# A helical minibinder against a DUF3168 protein

The target was a DUF3168 domain-containing protein from Lactobacillaceae, possibly a single domain of the full protein. Its site combined the face of a helix with neighboring loops and a strand, and the binder, 63 residues long, met it with its first and third helices. All structures and binding effects described here were predicted by a model and should not be taken as experimental findings.

Target sequence: MRLADFYTSIKTQLTSDDIAVLFRQPTTNDTLPLVQVGVHTDSDASTKFGSELNEVEQQIDVWAENVSVIEFEEYVRQVKLSLSKCVRWDSLTVQTMIDESIGRDLRRALFLMTITI

Starting binder sequence: SDDEAEDALEELFELLQNGPPEFKSKEELIAYLDELGAKIEGNPDMLEIFDDLRDQVLERYDN

Co-folded model of the target and the binder:
Amino acid sequence: MRLADFYTSIKTQLTSDDIAVLFRQPTTNDTLPLVQVGVHTDSDASTKFGSELNEVEQQIDVWAENVSVIEFEEYVRQVKLSLSKCVRWDSLTVQTMIDESIGRDLRRALFLMTITI
Amino acid sequence: SDDEAEDALEELFELLQNGPPEFKSKEELIAYLDELGAKIEGNPDMLEIFDDLRDQVLERYDN
Repeated sequence: MRLADFYTSIKTQLTSDDIAVLFRQPTTNDTLPLVQVGVHTDSDASTKFGSELNEVEQQIDVWAENVSVIEFEEYVRQVKLSLSKCVRWDSLTVQTMIDESIGRDLRRALFLMTITI
Repeated sequence: SDDEAEDALEELFELLQNGPPEFKSKEELIAYLDELGAKIEGNPDMLEIFDDLRDQVLERYDN
């Protein structure tokens, strides 16, 4: 799978599940909740056996207003379910937190995903 | 073609990861980005991704 296909599949799938997604830093004009797809990190996992393998580390953030923990965790579950329809990741970790950096409390879920392409 | 559009999007990701190549002016960068964007016509989801990345590249050039 090409990297462009990976991002396009995410865009298409999240949109079909009514999950707002963007590929840039959110601004104050963007309505929450939303999913932010960050810049990937490539790692050349090519072996000396002649296979060309690229491991991609992809950060995905879920941003929401400071709703209840239960409401936020349900939204995070919906995002994870939607992603699972279009991505077969090698690993996924999810960490939730409160982010205070923009002058109000926001809920953030940090997805750290690895895939091999 | 689909391959051409995918190549254009992947090139934009490279600009964000590695920083823009040496452009002598913002106008030169904009012309390059417009050339890449022209390759993505007919795929609205890919075009939305491209537009978001384009905005990030231009923002970084200004800073």

The binder's first helix faced target Arg2, Leu3, Ala4, Asp5, Tyr7 and His40, while its third faced target Tyr7, Lys11, Thr12, Phe23 and Arg24. Every mutation was made in the binder, and each mutant was compared with the parent sequence, meaning the best design up to that point.

## The two contact helices

Isoleucine in place of Leu53 left predicted affinity about as it was. Both isomers only grazed target Phe23 from the third helix, so the change in branching probably mattered little. The parent sequence was retained.

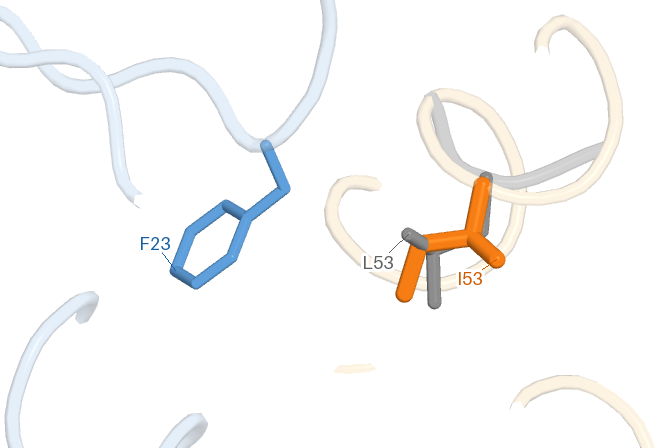
Isoleucine in place of Leu53 near target Phe23, with the old side chain gray, the new one orange and the target blue. These views use one predicted model apiece and draw its polar contacts as dashes; the text follows the consensus of the predictions, so the two can differ.

The binder was next changed by asparagine in place of Leu9, tyrosine in place of both Glu10 and Phe13, and leucine in place of Asp45. A large predicted impairment followed, and the mutant could not be reliably placed on the target. In the parent, Leu9 lay against target Ala4, Phe13 against target Tyr7 and His40, and Asp45 against target Lys11. Glu10 formed a salt bridge with target Arg2 and hydrogen bonds to the backbone of Leu3 and Ala4. Losing that carboxylate may have been costly, but no mutation could be singled out.

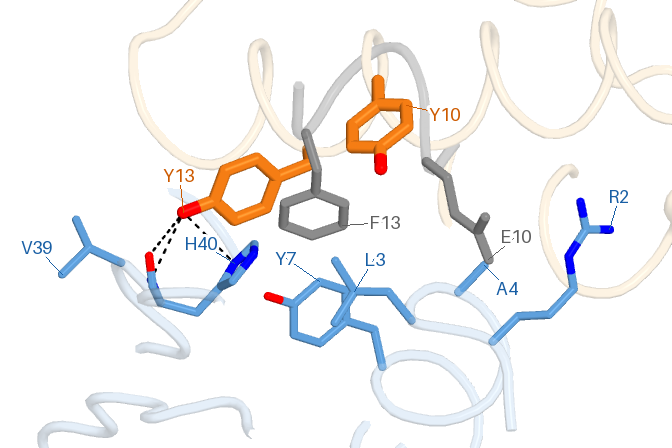
Tyrosine in place of Phe13 and Glu10, with target Arg2, Leu3, Ala4, Tyr7 and His40.

Introducing tyrosine in place of both Asp7 and Ile49, aspartate in place of Glu10 and tryptophan in place of Asp52 sharply lowered predicted affinity. Again no dependable binding mode emerged. Asp7 and Asp52 had paired with target Arg2 and Arg24, and Ile49 had nestled among target Tyr7, Lys11 and Phe23. Lost charge and added bulk were both plausible causes.

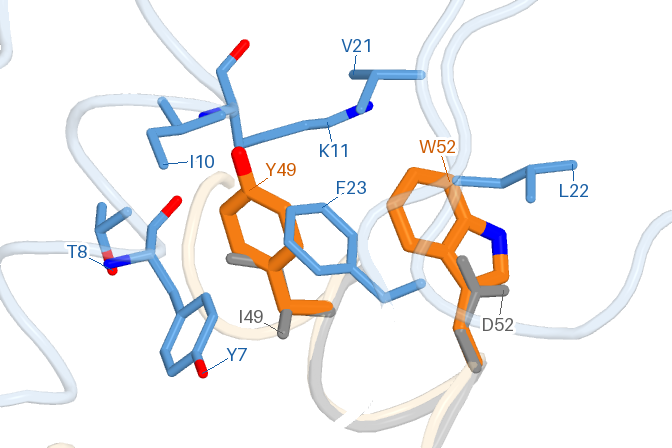
Tyrosine in place of Ile49 and tryptophan in place of Asp52, overlaid on the parent's pose near target Tyr7, Lys11 and Phe23.

## Around target Arg2 and Lys11

Glutamine in place of Asp7 was evaluated, and the predicted effect was unfavorable. The salt bridge to target Arg2 became a hydrogen bond from a neutral amide, suggesting that the negative charge contributed.

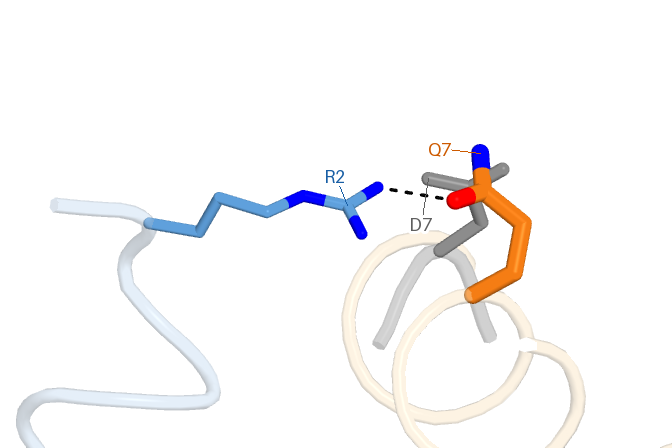
Glutamine in place of Asp7, beside target Arg2.

With serine in place of Asp45, modelled binding dropped. Aspartate had rested against target Lys11 and hydrogen-bonded to Thr12, whereas serine only brushed these residues and Thr8. It was probably too small to cover the patch.

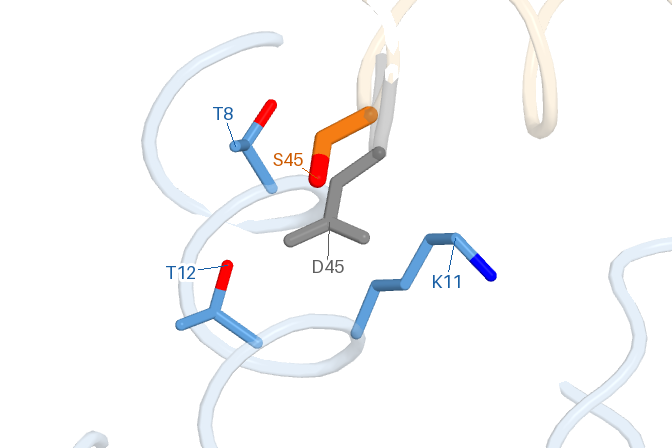
Serine in place of Asp45, with target Thr8, Lys11 and Thr12.

Valine in place of Asp45 improved predicted affinity. It gave up the hydrogen bond to target Thr12 but lay against Thr8 and Lys11. Threonine's methyl group and lysine's carbon chain offer nonpolar surface, which valine likely suited. Binder Gln56 also shifted its hydrogen bond from the backbone of target Phe23 to that of Gln25. This mutant became the parent sequence.

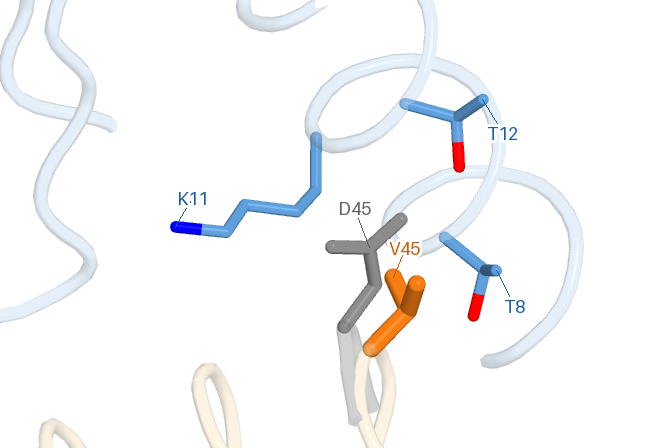
Valine in place of Asp45, with target Thr8, Lys11 and Thr12.

## The charged side chains of the interface

The binder was changed by aspartate in place of Glu10, and a large impairment of binding was predicted. The shorter acid still paired with target Arg2 and bonded to the backbone of Ala4, but lost the backbone bond to Leu3 and close packing with Leu3 and Ala4. Binder Gln56 also reverted to its earlier partner. Backbone amides at the start of a helix welcome a carboxylate, and in this setting glutamate apparently reached them better.

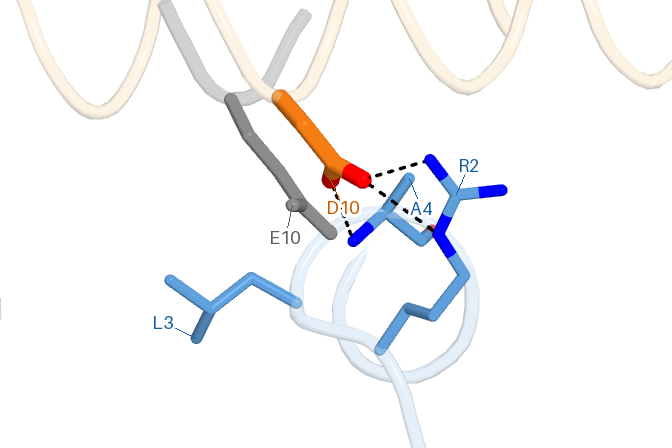
Aspartate in place of Glu10, with target Arg2, Leu3 and Ala4.

Introducing asparagine in place of Asp52 greatly lowered predicted affinity and left the binder's position uncertain. Aspartate had formed a salt bridge with target Arg24 and a hydrogen bond to the backbone of Phe23. Because asparagine is nearly the same size, the result pointed to a need for the carboxylate itself.

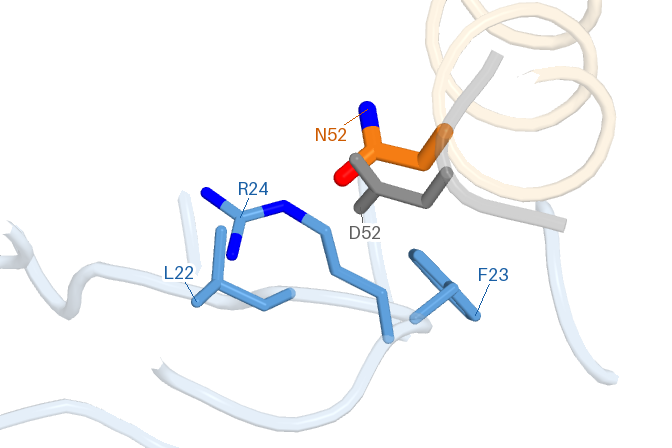
Asparagine in place of Asp52, with target Leu22, Phe23 and Arg24.

Arginine in place of Glu48 was evaluated, and the prediction was strongly unfavorable, with no trustworthy complex. Glutamate had lain along target Lys11 and paired with its charge. The reversal presumably turned attraction into repulsion.

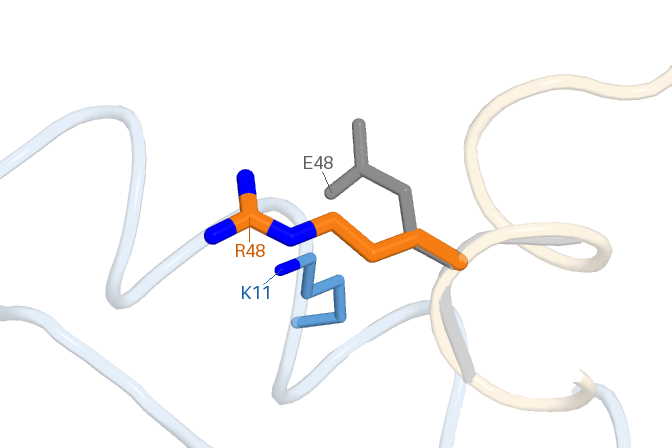
Arginine in place of Glu48, overlaid on the parent's pose beside target Lys11.

With asparagine in place of Asp7, aspartate in place of Glu48, histidine in place of Ile49 and glutamine in place of Asp52, modelled binding fell steeply. No reliable arrangement was found. The mutant neutralized the partners of target Arg2 and Arg24, shortened the partner of Lys11 and put a polar ring beside Tyr7 and Phe23; these effects could not be separated.

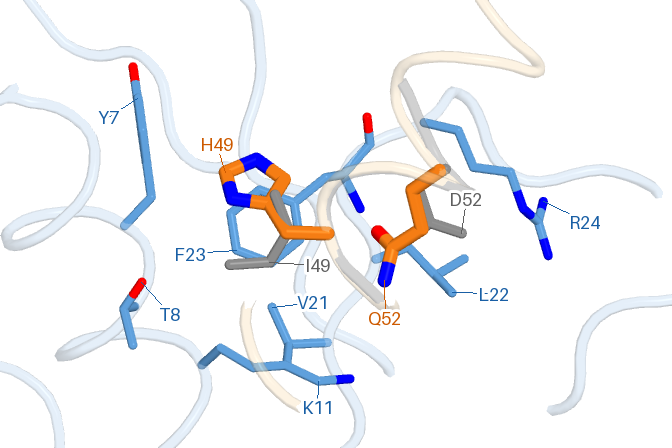
Histidine in place of Ile49 and glutamine in place of Asp52, overlaid on the parent's pose near target Tyr7, Lys11, Phe23 and Arg24.

Tyrosine in place of Asp7, on its own, greatly weakened predicted affinity. The ring made no lasting contact with the target. Binder Asp3 took up a salt bridge with target Arg2, but binder Glu10 lost its own, along with its backbone bonds to target Leu3 and Ala4. The disturbance seemed to spread through the local polar network.

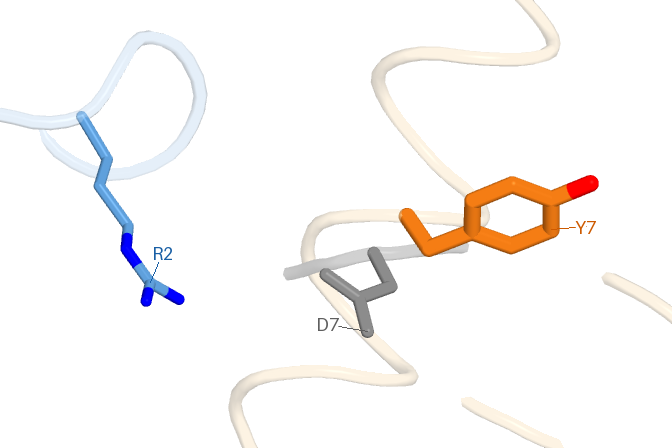
Tyrosine in place of Asp7, near target Arg2.

The binder was changed by arginine in place of Glu6, and enhanced binding was predicted. Glutamate had paired with target Arg2 but sat close to the like-charged target Asp5. Arginine formed a salt bridge with Asp5 and still lay against Arg2 and Ala4, while binder Asp3 picked up Arg2. With other acids available to that arginine, position 6 was apparently better spent on Asp5. This mutant became the parent sequence.

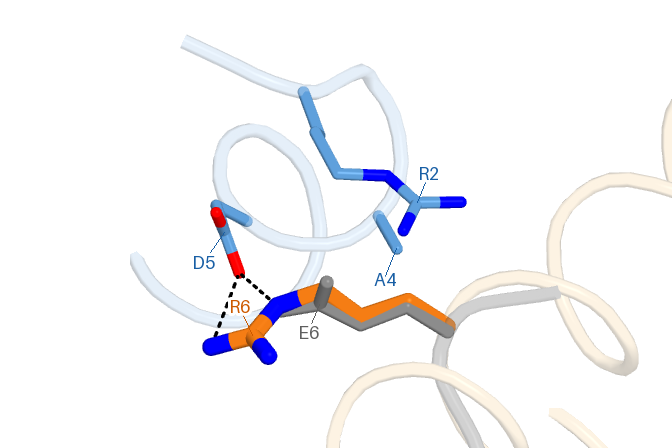
Arginine in place of Glu6, with target Arg2, Ala4 and Asp5.

Introducing glutamate in place of Asp7 lowered predicted affinity, although the salt bridge to target Arg2 survived. Binder Asp3 lost its pairing with Arg2, and binder Arg6 drew away from target Arg2 and Ala4. New contacts from binder Phe13 and Ile49 did not compensate. Length, as well as charge, seemed to matter here.

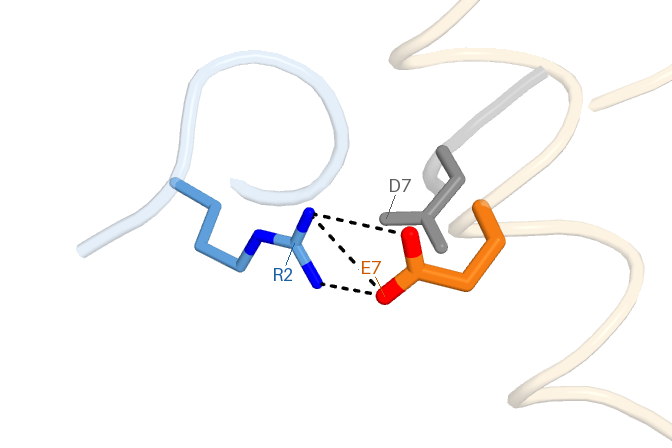
Glutamate in place of Asp7, beside target Arg2.

## Around target Tyr7, Arg24 and His40

A mutant with tyrosine in place of Phe13, isoleucine in place of Leu16, histidine in place of Leu53 and glutamate in place of Asp55 was evaluated, and the prediction was strongly unfavorable. Binder Tyr13 left target His40 for Leu3 and Ala4, Ile16 lost leucine's contact with target Val39, and binder Gln17 lost its bond to the His40 backbone. Binder His53 settled against target Tyr7 and Phe23, and Glu55 paired with target Arg24. Loosening along the target's strand, or polar groups in nonpolar surroundings, may have outweighed the new contacts.

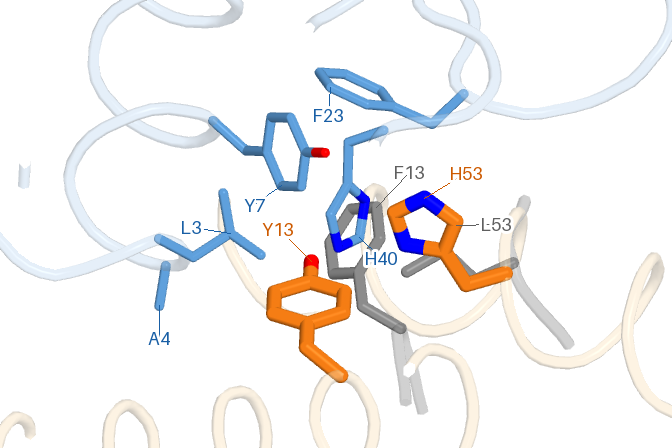
Tyrosine in place of Phe13 and histidine in place of Leu53, with target Leu3, Tyr7, Phe23 and His40.

With glutamate in place of Asp55 alone, modelled binding held roughly steady, and the parent sequence was kept. The longer acid turned a glancing contact with target Arg24 into a salt bridge, perhaps of little value because binder Asp52 already served that arginine. The preceding loss therefore probably arose from the other mutations.

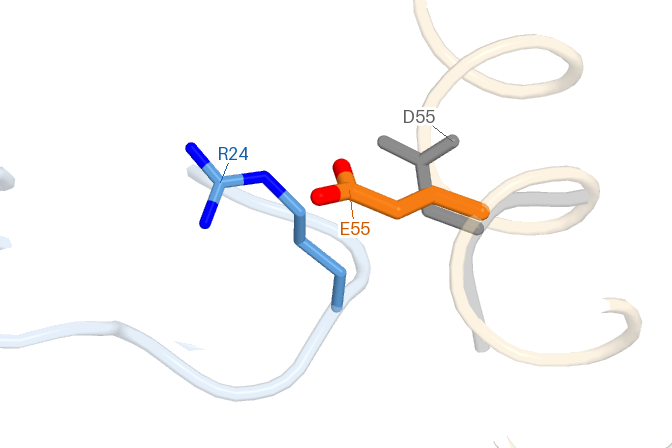
Glutamate in place of Asp55, beside target Arg24.

Aspartate in place of Glu10, isoleucine in place of Phe13, alanine in place of Gln17 and lysine in place of Pro21 together improved predicted affinity. Binder Ile13 lay against target Leu3 and Tyr7, where phenylalanine had met Tyr7 and His40. Ala17 surrendered glutamine's hydrogen bonds to target His40 and Asp42, while binder Glu14 gained one to His40. Asp10 held target Arg2 and the Ala4 backbone but not Leu3, and Lys21, in a loop, made no lasting contact.

Aspartate at position 10 had been harmful alone, so its effect probably depended on its neighbors; smaller residues at 13 and 17 may have let the helix sit differently. No single mutation could be credited, and all were carried into the new parent sequence.

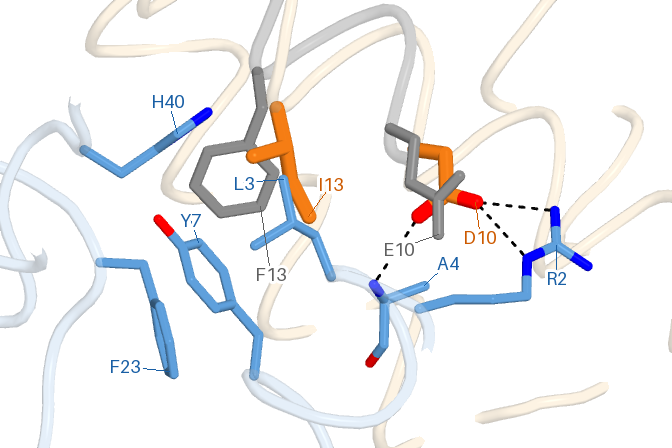
Aspartate in place of Glu10 and isoleucine in place of Phe13, with target Arg2, Leu3, Ala4, Tyr7 and His40.

The binder was changed by phenylalanine in place of Ile13, isoleucine in place of Leu16, proline in place of Glu48 and alanine in place of Asp52. A large predicted impairment followed, with no dependable binding mode. Beyond altering the side chains facing target Leu3, Tyr7 and Val39, the mutant removed the acids paired with target Lys11 and Arg24, and proline may have distorted the third helix.

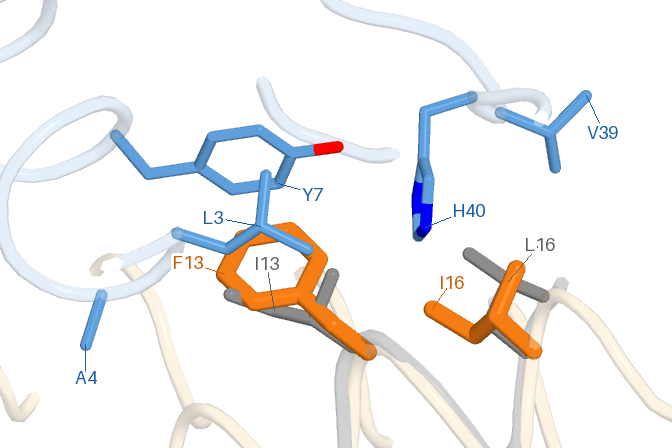
Phenylalanine in place of Ile13 and isoleucine in place of Leu16, overlaid on the parent's pose near target Leu3, Tyr7, Val39 and His40.

Introducing isoleucine in place of Leu9, aspartate in place of Ala17, glycine in place of Asp55 and arginine in place of Gln56 lowered predicted affinity. Binder Ile9 kept the contact with target Ala4. Asp17 took over from binder Glu14 in bonding to target His40, and sat near the like-charged target Asp42. Gly55 lost a slight contact with target Arg24, and Arg56 exchanged the backbone of target Gln25 for that of Gly38. The contacts revealed no single cause.

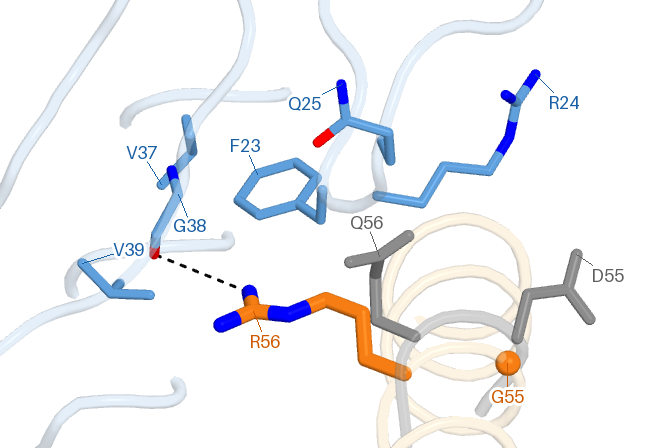
Arginine in place of Gln56 and glycine in place of Asp55, with target Arg24, Gln25 and Gly38.

Serine in place of Leu9 was evaluated, and the prediction was strongly unfavorable. Leucine had covered target Ala4, which serine scarcely reached, and binder Ile49 lost contact with target Thr8. A substantial nonpolar side chain seemed to be needed here.

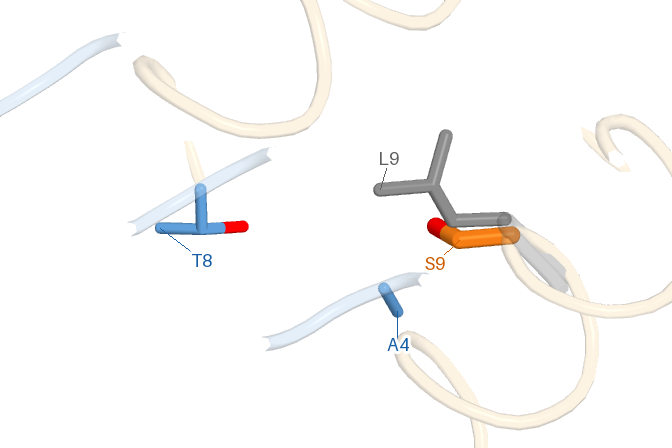
Serine in place of Leu9, with target Ala4 and Thr8.

## The interface as a whole

The best design carried Arg6, Asp10, Ile13, Ala17, Lys21 and Val45. It was predicted to bind far better than the starting design, with a confidently modelled interface.

Final binder sequence: SDDEARDALDELIELLANGPKEFKSKEELIAYLDELGAKIEGNPVMLEIFDDLRDQVLERYDN

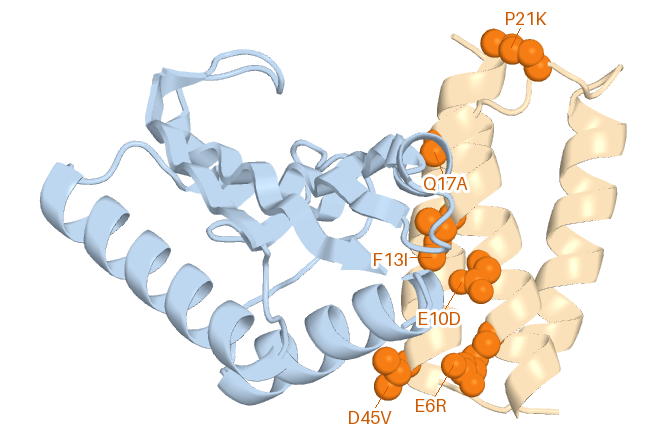
The final complex, with the target pale blue, the binder pale orange and side chains that differ from the start as orange spheres.

The predictions favored a nonpolar center bordered by matched charges. The center comprised binder Leu9 over target Ala4, Ile13 against target Leu3 and Tyr7, Leu16 against target Val39, Val45 along target Lys11, and Ile49 and Leu53 against target Tyr7 and Phe23, although positions 13, 16 and 49 were never varied alone. At the border, they favored binder Asp7 for target Arg2, Glu48 for target Lys11, Asp52 for target Arg24 and Arg6 for target Asp5. Position 10 suited an acid reaching target Arg2 and the nearby backbone, with aspartate favored only alongside the changes at 13, 17 and 21.

The predictions argued against neutralizing the acids at binder positions 7 and 52, lengthening the one at 7, reversing the charge at 48, or placing serine at 9 or 45. An extra salt bridge to target Arg24 brought no clear predicted gain.